Client: What is the target, and where does the minibinder sit?

Consultant: It is a winged helix-turn-helix transcriptional regulator from a Christensenellaceae bacterium, possibly just one domain. The site is a loop and its neighboring helices. All structures and outcomes here come from a prediction model and may not match real binding.

Client: These are the sequences.

Target: MTLYPAYEKSMQTCIRVNPEEQTVNIGKNTIDLTQQECLLLLTLAKKPCATVSREELLFIAWDCCYPIKTRTVDVHIARLRKKIGRRLIKTERGKGYSLQAIKLN

Starting binder: GPLVEAVRDALQSLDPEALDKAADELANNKSGKVRNVAKLFRNFLRDLREVKAAATTTTTTTTTTTTRIAELEEDAKDDLDTLDDVADDIDSS

Structure prediction before any mutation:
Amino acid sequence: MTLYPAYEKSMQTCIRVNPEEQTVNIGKNTIDLTQQECLLLLTLAKKPCATVSREELLFIAWDCCYPIKTRTVDVHIARLRKKIGRRLIKTERGKGYSLQAIKLN
Amino acid sequence: GPLVEAVRDALQSLDPEALDKAADELANNKSGKVRNVAKLFRNFLRDLREVKAAATTTTTTTTTTTTRIAELEEDAKDDLDTLDDVADDIDSS
Repeated sequence: MTLYPAYEKSMQTCIRVNPEEQTVNIGKNTIDLTQQECLLLLTLAKKPCATVSREELLFIAWDCCYPIKTRTVDVHIARLRKKIGRRLIKTERGKGYSLQAIKLN
Repeated sequence: GPLVEAVRDALQSLDPEALDKAADELANNKSGKVRNVAKLFRNFLRDLREVKAAATTTTTTTTTTTTRIAELEEDAKDDLDTLDDVADDIDSS
């Protein structure tokens, strides 16, 4: 039962998304994000360590209500990965993406 | 068809006014798939306008602006692929 509160506190300590500023804090670093990168990261952060489908990401960030064949989500996730560290976002092949918990020293 | 070619030209030239007009036409399509593609292109259009506005501020052709331009060019290529996937739906409406 304490899984989500513990992860949320760890995520708040390790990762803090600032949507109005379009930035993210990871440890001591502040990183600028595009609007889409910020929406994607916020969506992943709602369910830490859980898989979010490409369709859900496309709906939340691009308002696409029907499935369409596009690489747009994958392209923007790749950019987000480069900015925040490749270990934070895991590809769940055939299922989508998840935000992994990180530990700070 | 002529709409598909107009969209292709707008994406290749990174022309926000042409893309705006084309996306409006796609948004009125009877196909939900085409209307969703219009939403992708409108999102791209917003990014394109932001980058162009930053470039016209003139004192800040920065590494960030250069990176954003390269990202827009990559996005346009991805959007062209998406357009090709729905071209038949556009031409049939």

Consultant: Changed residues are always the binder's, and the partners they touch are the target's. Binder positions 32 to 55 lie in helix 3, and 68 to 87 in helix 4.

Client: The first round makes N36→S and D47→N. N36 touches C64, Y66 and I68 and hydrogen-bonds to the loop backbone; D47 has no steady partner.

Consultant: That is a large predicted gain, and both changes enter the current lead. S36 keeps those contacts, while N47 grazes target Q36. Smaller serine may fit the loop better, though neither change is tested alone.

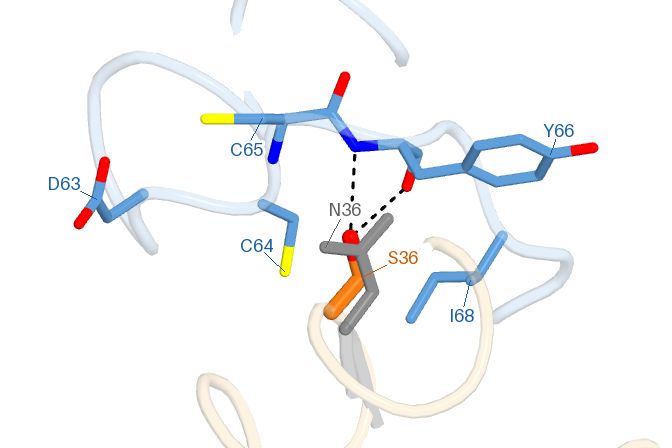
N36→S beside target C64, Y66 and I68, with the old side chain gray, the new orange and the target blue. Dashes in these pictures mark polar contacts in a single prediction; the discussion ignores those that don't recur across predictions.

Client: Next come V37→F, K39→H, N43→F and D81→E. V37 touches I68, N43 hydrogen-bonds to Q36 and W62, and K39 and D81 form salt bridges with D63 and R71.

Consultant: The set is predicted to be neutral, so the lead stays. F43 and H39 keep only packing, F37 grazes I68, and E81 retains its bridge. New helix 4 hydrogen bonds may compensate.

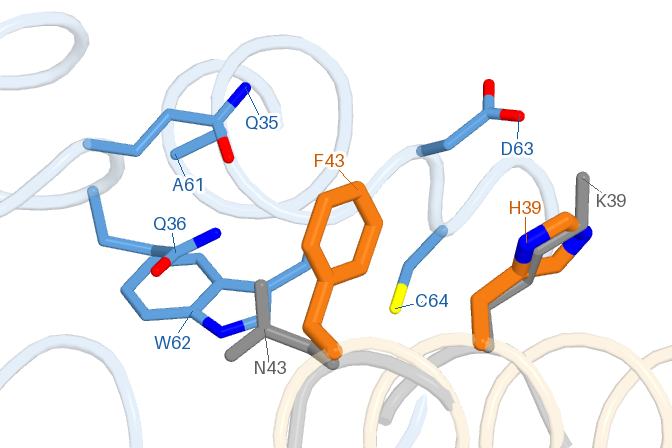
N43→F and K39→H near target Q36, W62 and D63.

Client: What about K33→Q, L40→H, N43→F and R68→F? K33 touches Y66 and I68, L40 nestles against W62, C64, I68 and T70, N43 bonds as before, and R68 grazes T34.

Consultant: The calculation strongly disfavors them and finds no reliable placement. Polar histidine may suit that largely hydrophobic patch poorly.

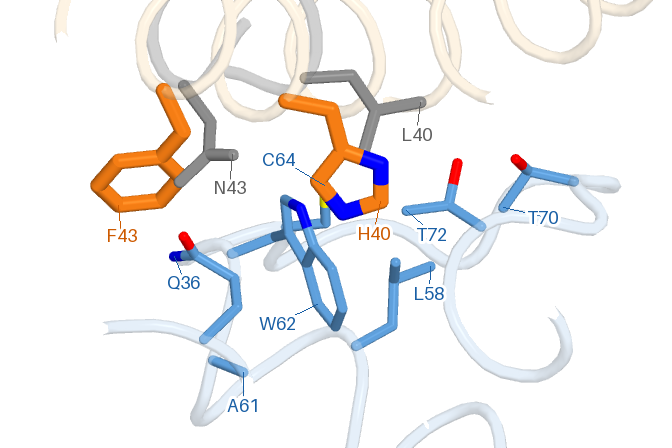
L40→H and N43→F overlaid on the lead's pose, near target W62 and C64.

Client: And S36→T, N43→S, N47→A and A87→P? S36 bonds to the loop backbone, N43 to Q36 and W62; N47 grazes Q36, and A87 lacks steady contacts.

Consultant: A large predicted loss, with a shifted pose. T36 loses the backbone bonds, while S43 and A47 reach H76. Threonine may crowd the loop, and proline may distort helix 4.

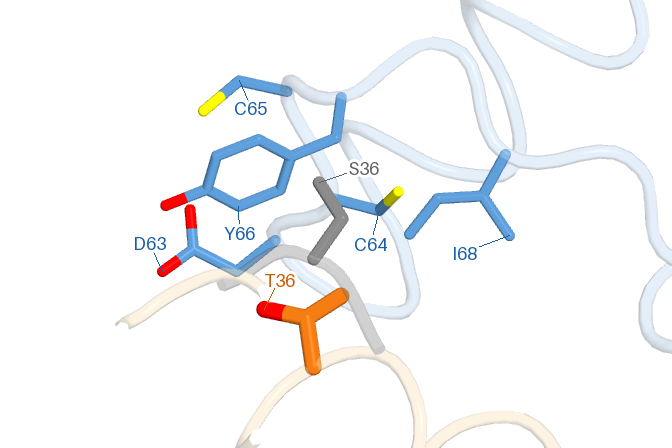
S36→T beside target C64, C65 and Y66.

Client: Then G32→W and E71→Q? G32 grazes Y66; E71 touches R79 but lies near the like-charged target E37.

Consultant: These are expected to reduce affinity sharply. Q71 keeps R79, and W32 meets C65 and Y66, but binder K33 and S36 lose I68. Tryptophan's bulk may displace the loop.

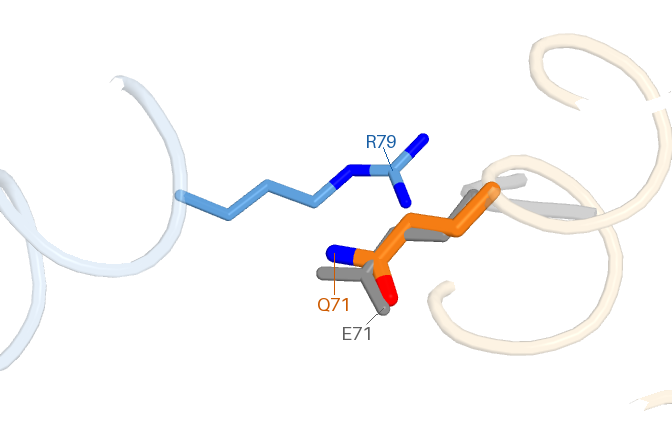
E71→Q beside target R79.

Client: How do L40→Y and E71→M fare, replacing contacts with the W62 patch and R79?

Consultant: They are predicted to be highly deleterious, leaving the binder's position uncertain. Tyrosine may be too large and polar for the patch.

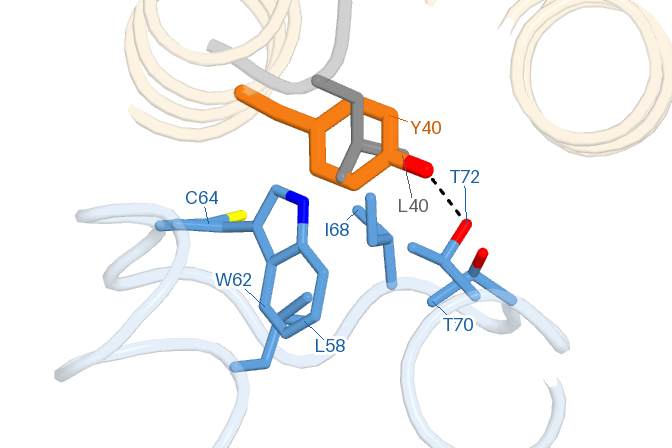
L40→Y among target W62, C64 and I68.

Client: Consider K33→Q, N43→F, E71→S and D78→E. The old residues touch Y66 and I68, Q36 and W62, R79, and R71, respectively.

Consultant: The calculation disfavors this. E78 keeps the salt bridge, but Q33 loses Y66, F43 cannot hydrogen-bond, and S71 holds R79 only through a backbone bond. These subtractions may add up.

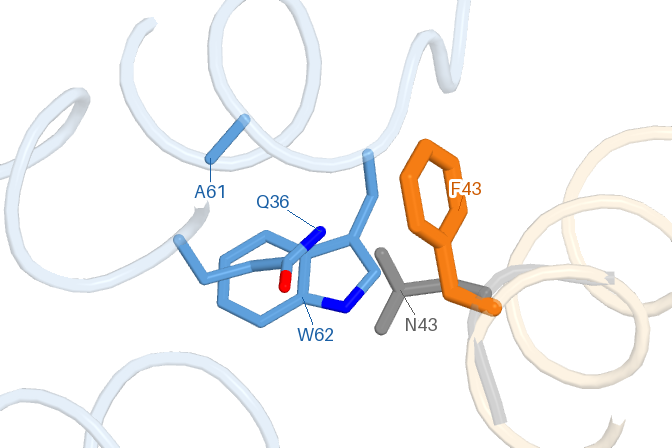
N43→F near target Q36 and W62.

Client: What of G32→K, K39→N, L40→V and D81→Y? G32 grazes Y66, L40 covers the patch, and K39 and D81 pair with D63 and R71.

Consultant: A large loss is predicted. Both salt bridges go, and V40 reaches only C64, suggesting valine is too short. K32 and Y81 meet C65 and K69.

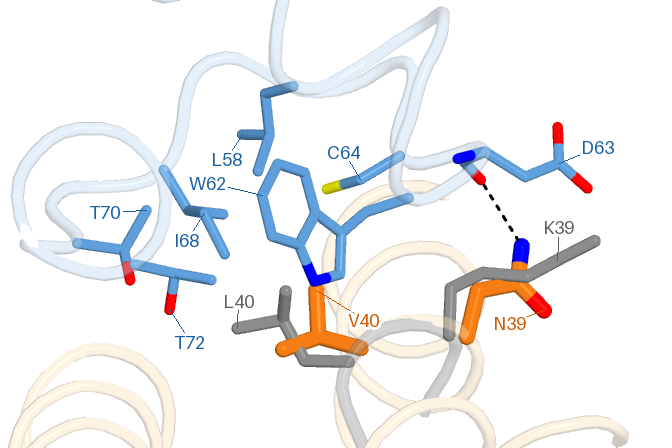
L40→V and K39→N near target W62, D63 and C64.

Client: And S36→F with D78→Q? S36 bonds to the loop backbone, and D78 pairs with R71.

Consultant: Affinity is expected to fall steeply. F36 touches C65 and Y66 but cannot supply serine's hydrogen bonds. Uncharged Q78 leaves R71 for V75. Either loss could matter.

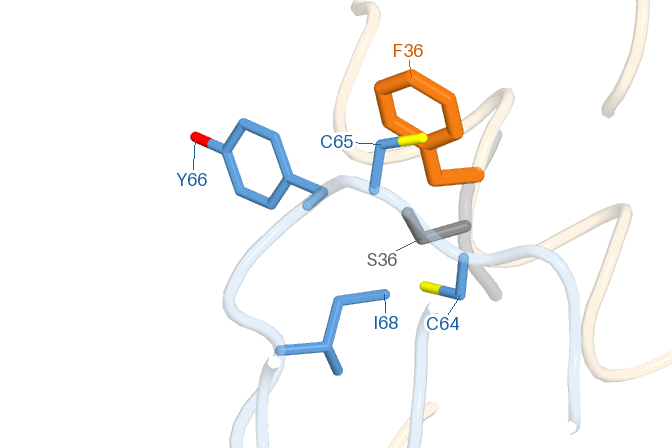
S36→F beside target C65 and Y66.

Client: N43→Q and T82→Q replace hydrogen bonds to Q36 and W62, and to T70. What happens?

Consultant: The pair is strongly disfavored by the calculation, with no dependable pose. Longer side chains may overshoot those partners.

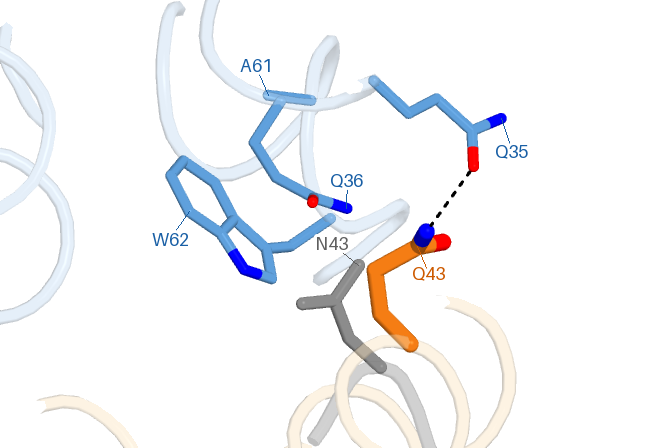
N43→Q near target Q36 and W62.

Client: Now E5→Q, S36→H, N43→S and T82→I. E5, in helix 1, has no steady partner; the others bond to the loop backbone, Q36 and W62, and T70.

Consultant: The predicted loss is large. H36 bonds to C65 but loses I68, S43 hardly reaches its partners, and I82 merely rests on T70. Fewer hydrogen bonds may explain it.

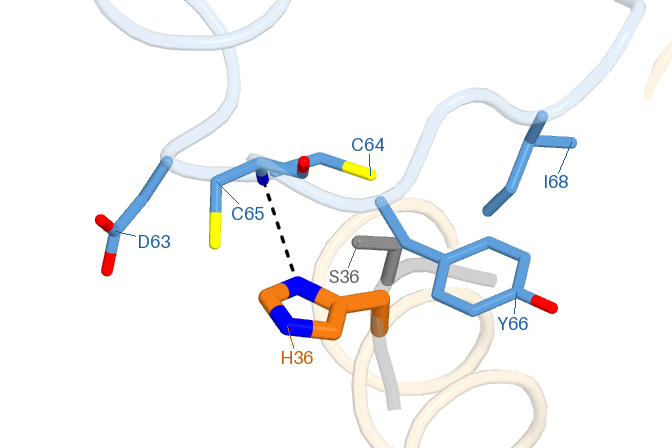
S36→H beside target C65, Y66 and I68.

Client: How about L40→F, N43→H, R46→H and D81→S? L40 covers the patch, N43 bonds to Q36 and W62, R46 to Q35 and Q36, and D81 pairs with R71.

Consultant: They are predicted to be deleterious. F40 reaches L58 and T72 but leaves C64, and H43 bonds to W62's backbone. H46 only grazes Q35 and S81 loses its bridge, perhaps outweighing the new packing.

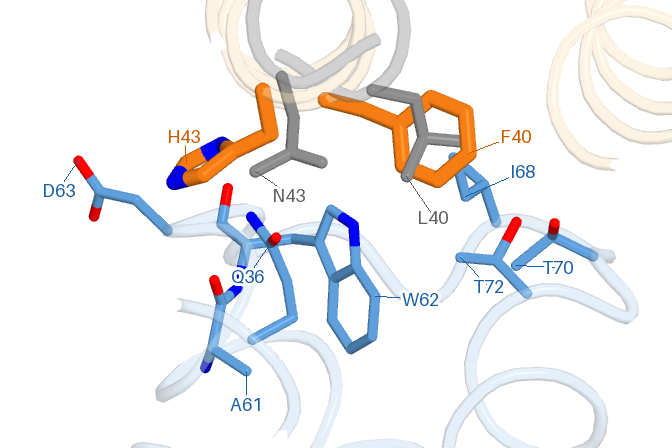
L40→F and N43→H near target W62, I68 and T72.

Client: And D78→P with D85→P? D78 pairs with R71; D85 grazes K69.

Consultant: A large predicted loss, with no trustworthy pose. Proline lacks the backbone hydrogen a helix needs, so helix 4 probably suffers.

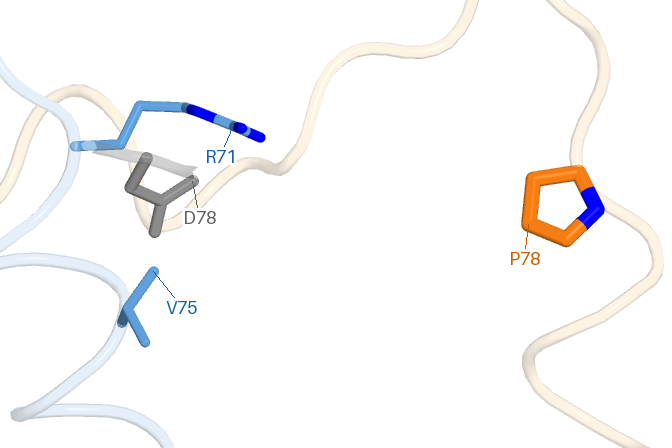
D78→P overlaid on the lead's pose, near target R71 and V75.

Client: Next are K33→R, A55→L, E71→H and D79→H. K33 touches Y66 and I68, A55 nothing steadily, and E71 touches R79 near target E37; D79 grazes T72.

Consultant: These are expected to enhance affinity, and all join the current lead. R33 keeps I68, H71 keeps R79, and L55 and H79 add no contacts. Binder D78 trades its salt bridge for hydrogen bonds to T72 and R71's backbone. Relieving repulsion from E37 may help, though earlier rounds removing that charge were predicted losses.

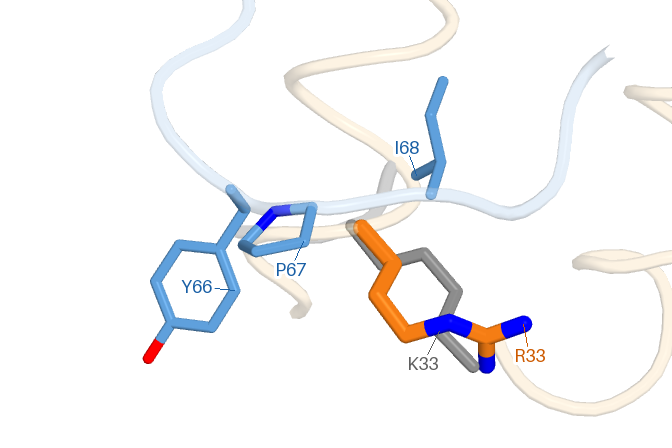
K33→R near target Y66, P67 and I68.

Client: From there, what about R33→K, V37→F, R46→S and D85→M? R33 and V37 touch I68, R46 bonds to Q35, and D85 touches K69.

Consultant: The calculation strongly disfavors them and cannot place the binder confidently. Serine is probably too short for Q35, and methionine lacks aspartate's attraction to K69.

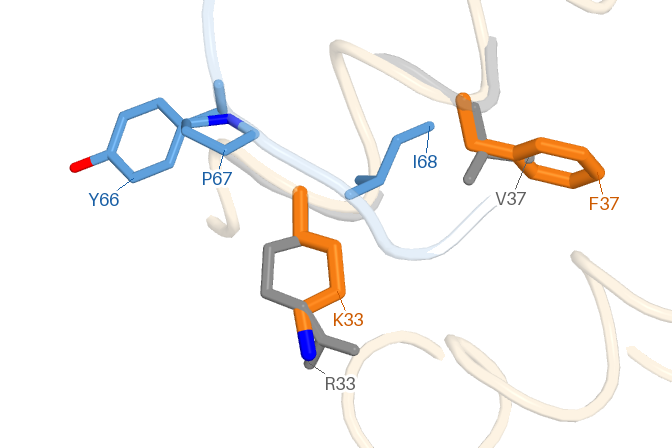
R33→K and V37→F overlaid on the lead's pose, near target I68.

Client: And S36→A, N43→E, N47→Q and H71→Y? S36 bonds to Y66's backbone, N43 to Q36 and W62; N47 lacks steady contacts, and H71 touches R79.

Consultant: They are predicted to be very deleterious. Y71 keeps R79 and Q47 grazes Q36 and H76, but A36 and E43 lose their hydrogen bonds, and binder L40 leaves C64 and I68. Those bonds may position helix 3.

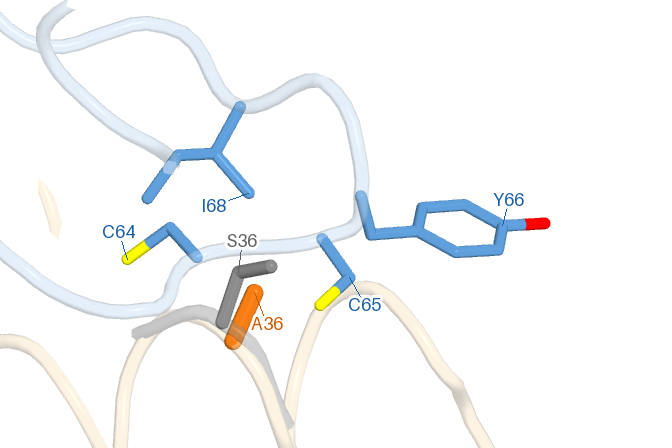
S36→A beside target C64, Y66 and I68.

Client: Then N43→D, R46→V, E74→R and D78→E? N43 bonds to Q36 and W62, R46 to Q35, and D78 to R71 and T72; E74 pairs with R79.

Consultant: Expected affinity drops greatly, and no convincing pose emerges. Arginine at 74 plausibly repels target R79.

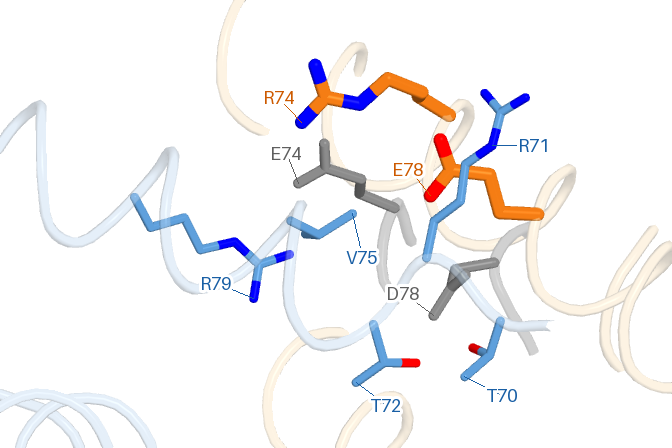
D78→E and E74→R near target R71, T72 and R79.

Client: What about G32→P, K39→N, N43→H and D78→E? G32 grazes Y66, K39 pairs with D63, and N43 and D78 bond as just described.

Consultant: The set is predicted to be neutral and is not kept. P32 rests on Y66, N39 bonds to D63's backbone, H43 to Q36, and E78 additionally to T70. That may offset the lost salt bridge and I68 packing.

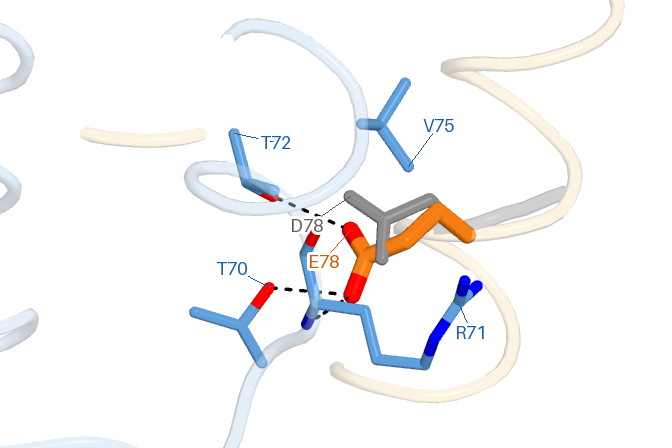
D78→E near target T70, R71 and T72.

Client: And L40→G with N43→Q? L40 touches W62, C64 and I68; N43 bonds to Q36 and W62.

Consultant: This gives a large predicted loss and no reliable pose. Glycine leaves the patch uncovered and may loosen the helix.

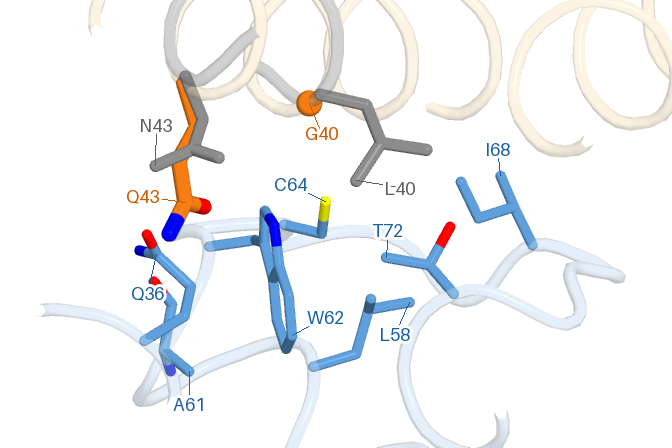
L40→G and N43→Q overlaid on the lead's pose, near target W62 and I68.

Client: Which design is best overall?

Consultant: The current lead, carrying K33→R, N36→S, D47→N, A55→L, E71→H and D79→H. It is a large predicted gain over the start, with a confidently modelled interface.

Final binder: GPLVEAVRDALQSLDPEALDKAADELANNKSGRVRSVAKLFRNFLRNLREVKAALTTTTTTTTTTTTRIAHLEEDAKDHLDTLDDVADDIDSS

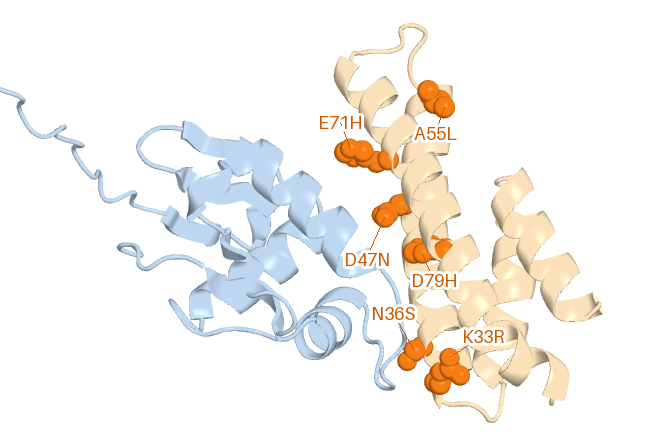
The final complex, with the target pale blue, the binder pale orange and changed side chains as orange spheres.

Client: So what does this target want?

Consultant: Changes always come in groups, so individual preferences are inferences. On binder helix 3, the predictions favor a small hydrogen-bonding serine at 36 against the loop, leucine at 40 on target W62, C64 and I68, and R33 and V37 covering I68. Binder N43 and R46 supply hydrogen bonds to target Q36, W62 and Q35, while K39 pairs with D63. Positions 39 and 43 tolerate some substitutions in neutral combinations.

On helix 4, they favor acidic residues at 74 and 75 facing target R79, histidine at 71 beside it, an acid at 78 by target R71 and T72, and threonine at 82 bonding to T70. They disfavor bulk at binder 32 or 36, resizing L40, a positive charge at 74, and proline within helix 4.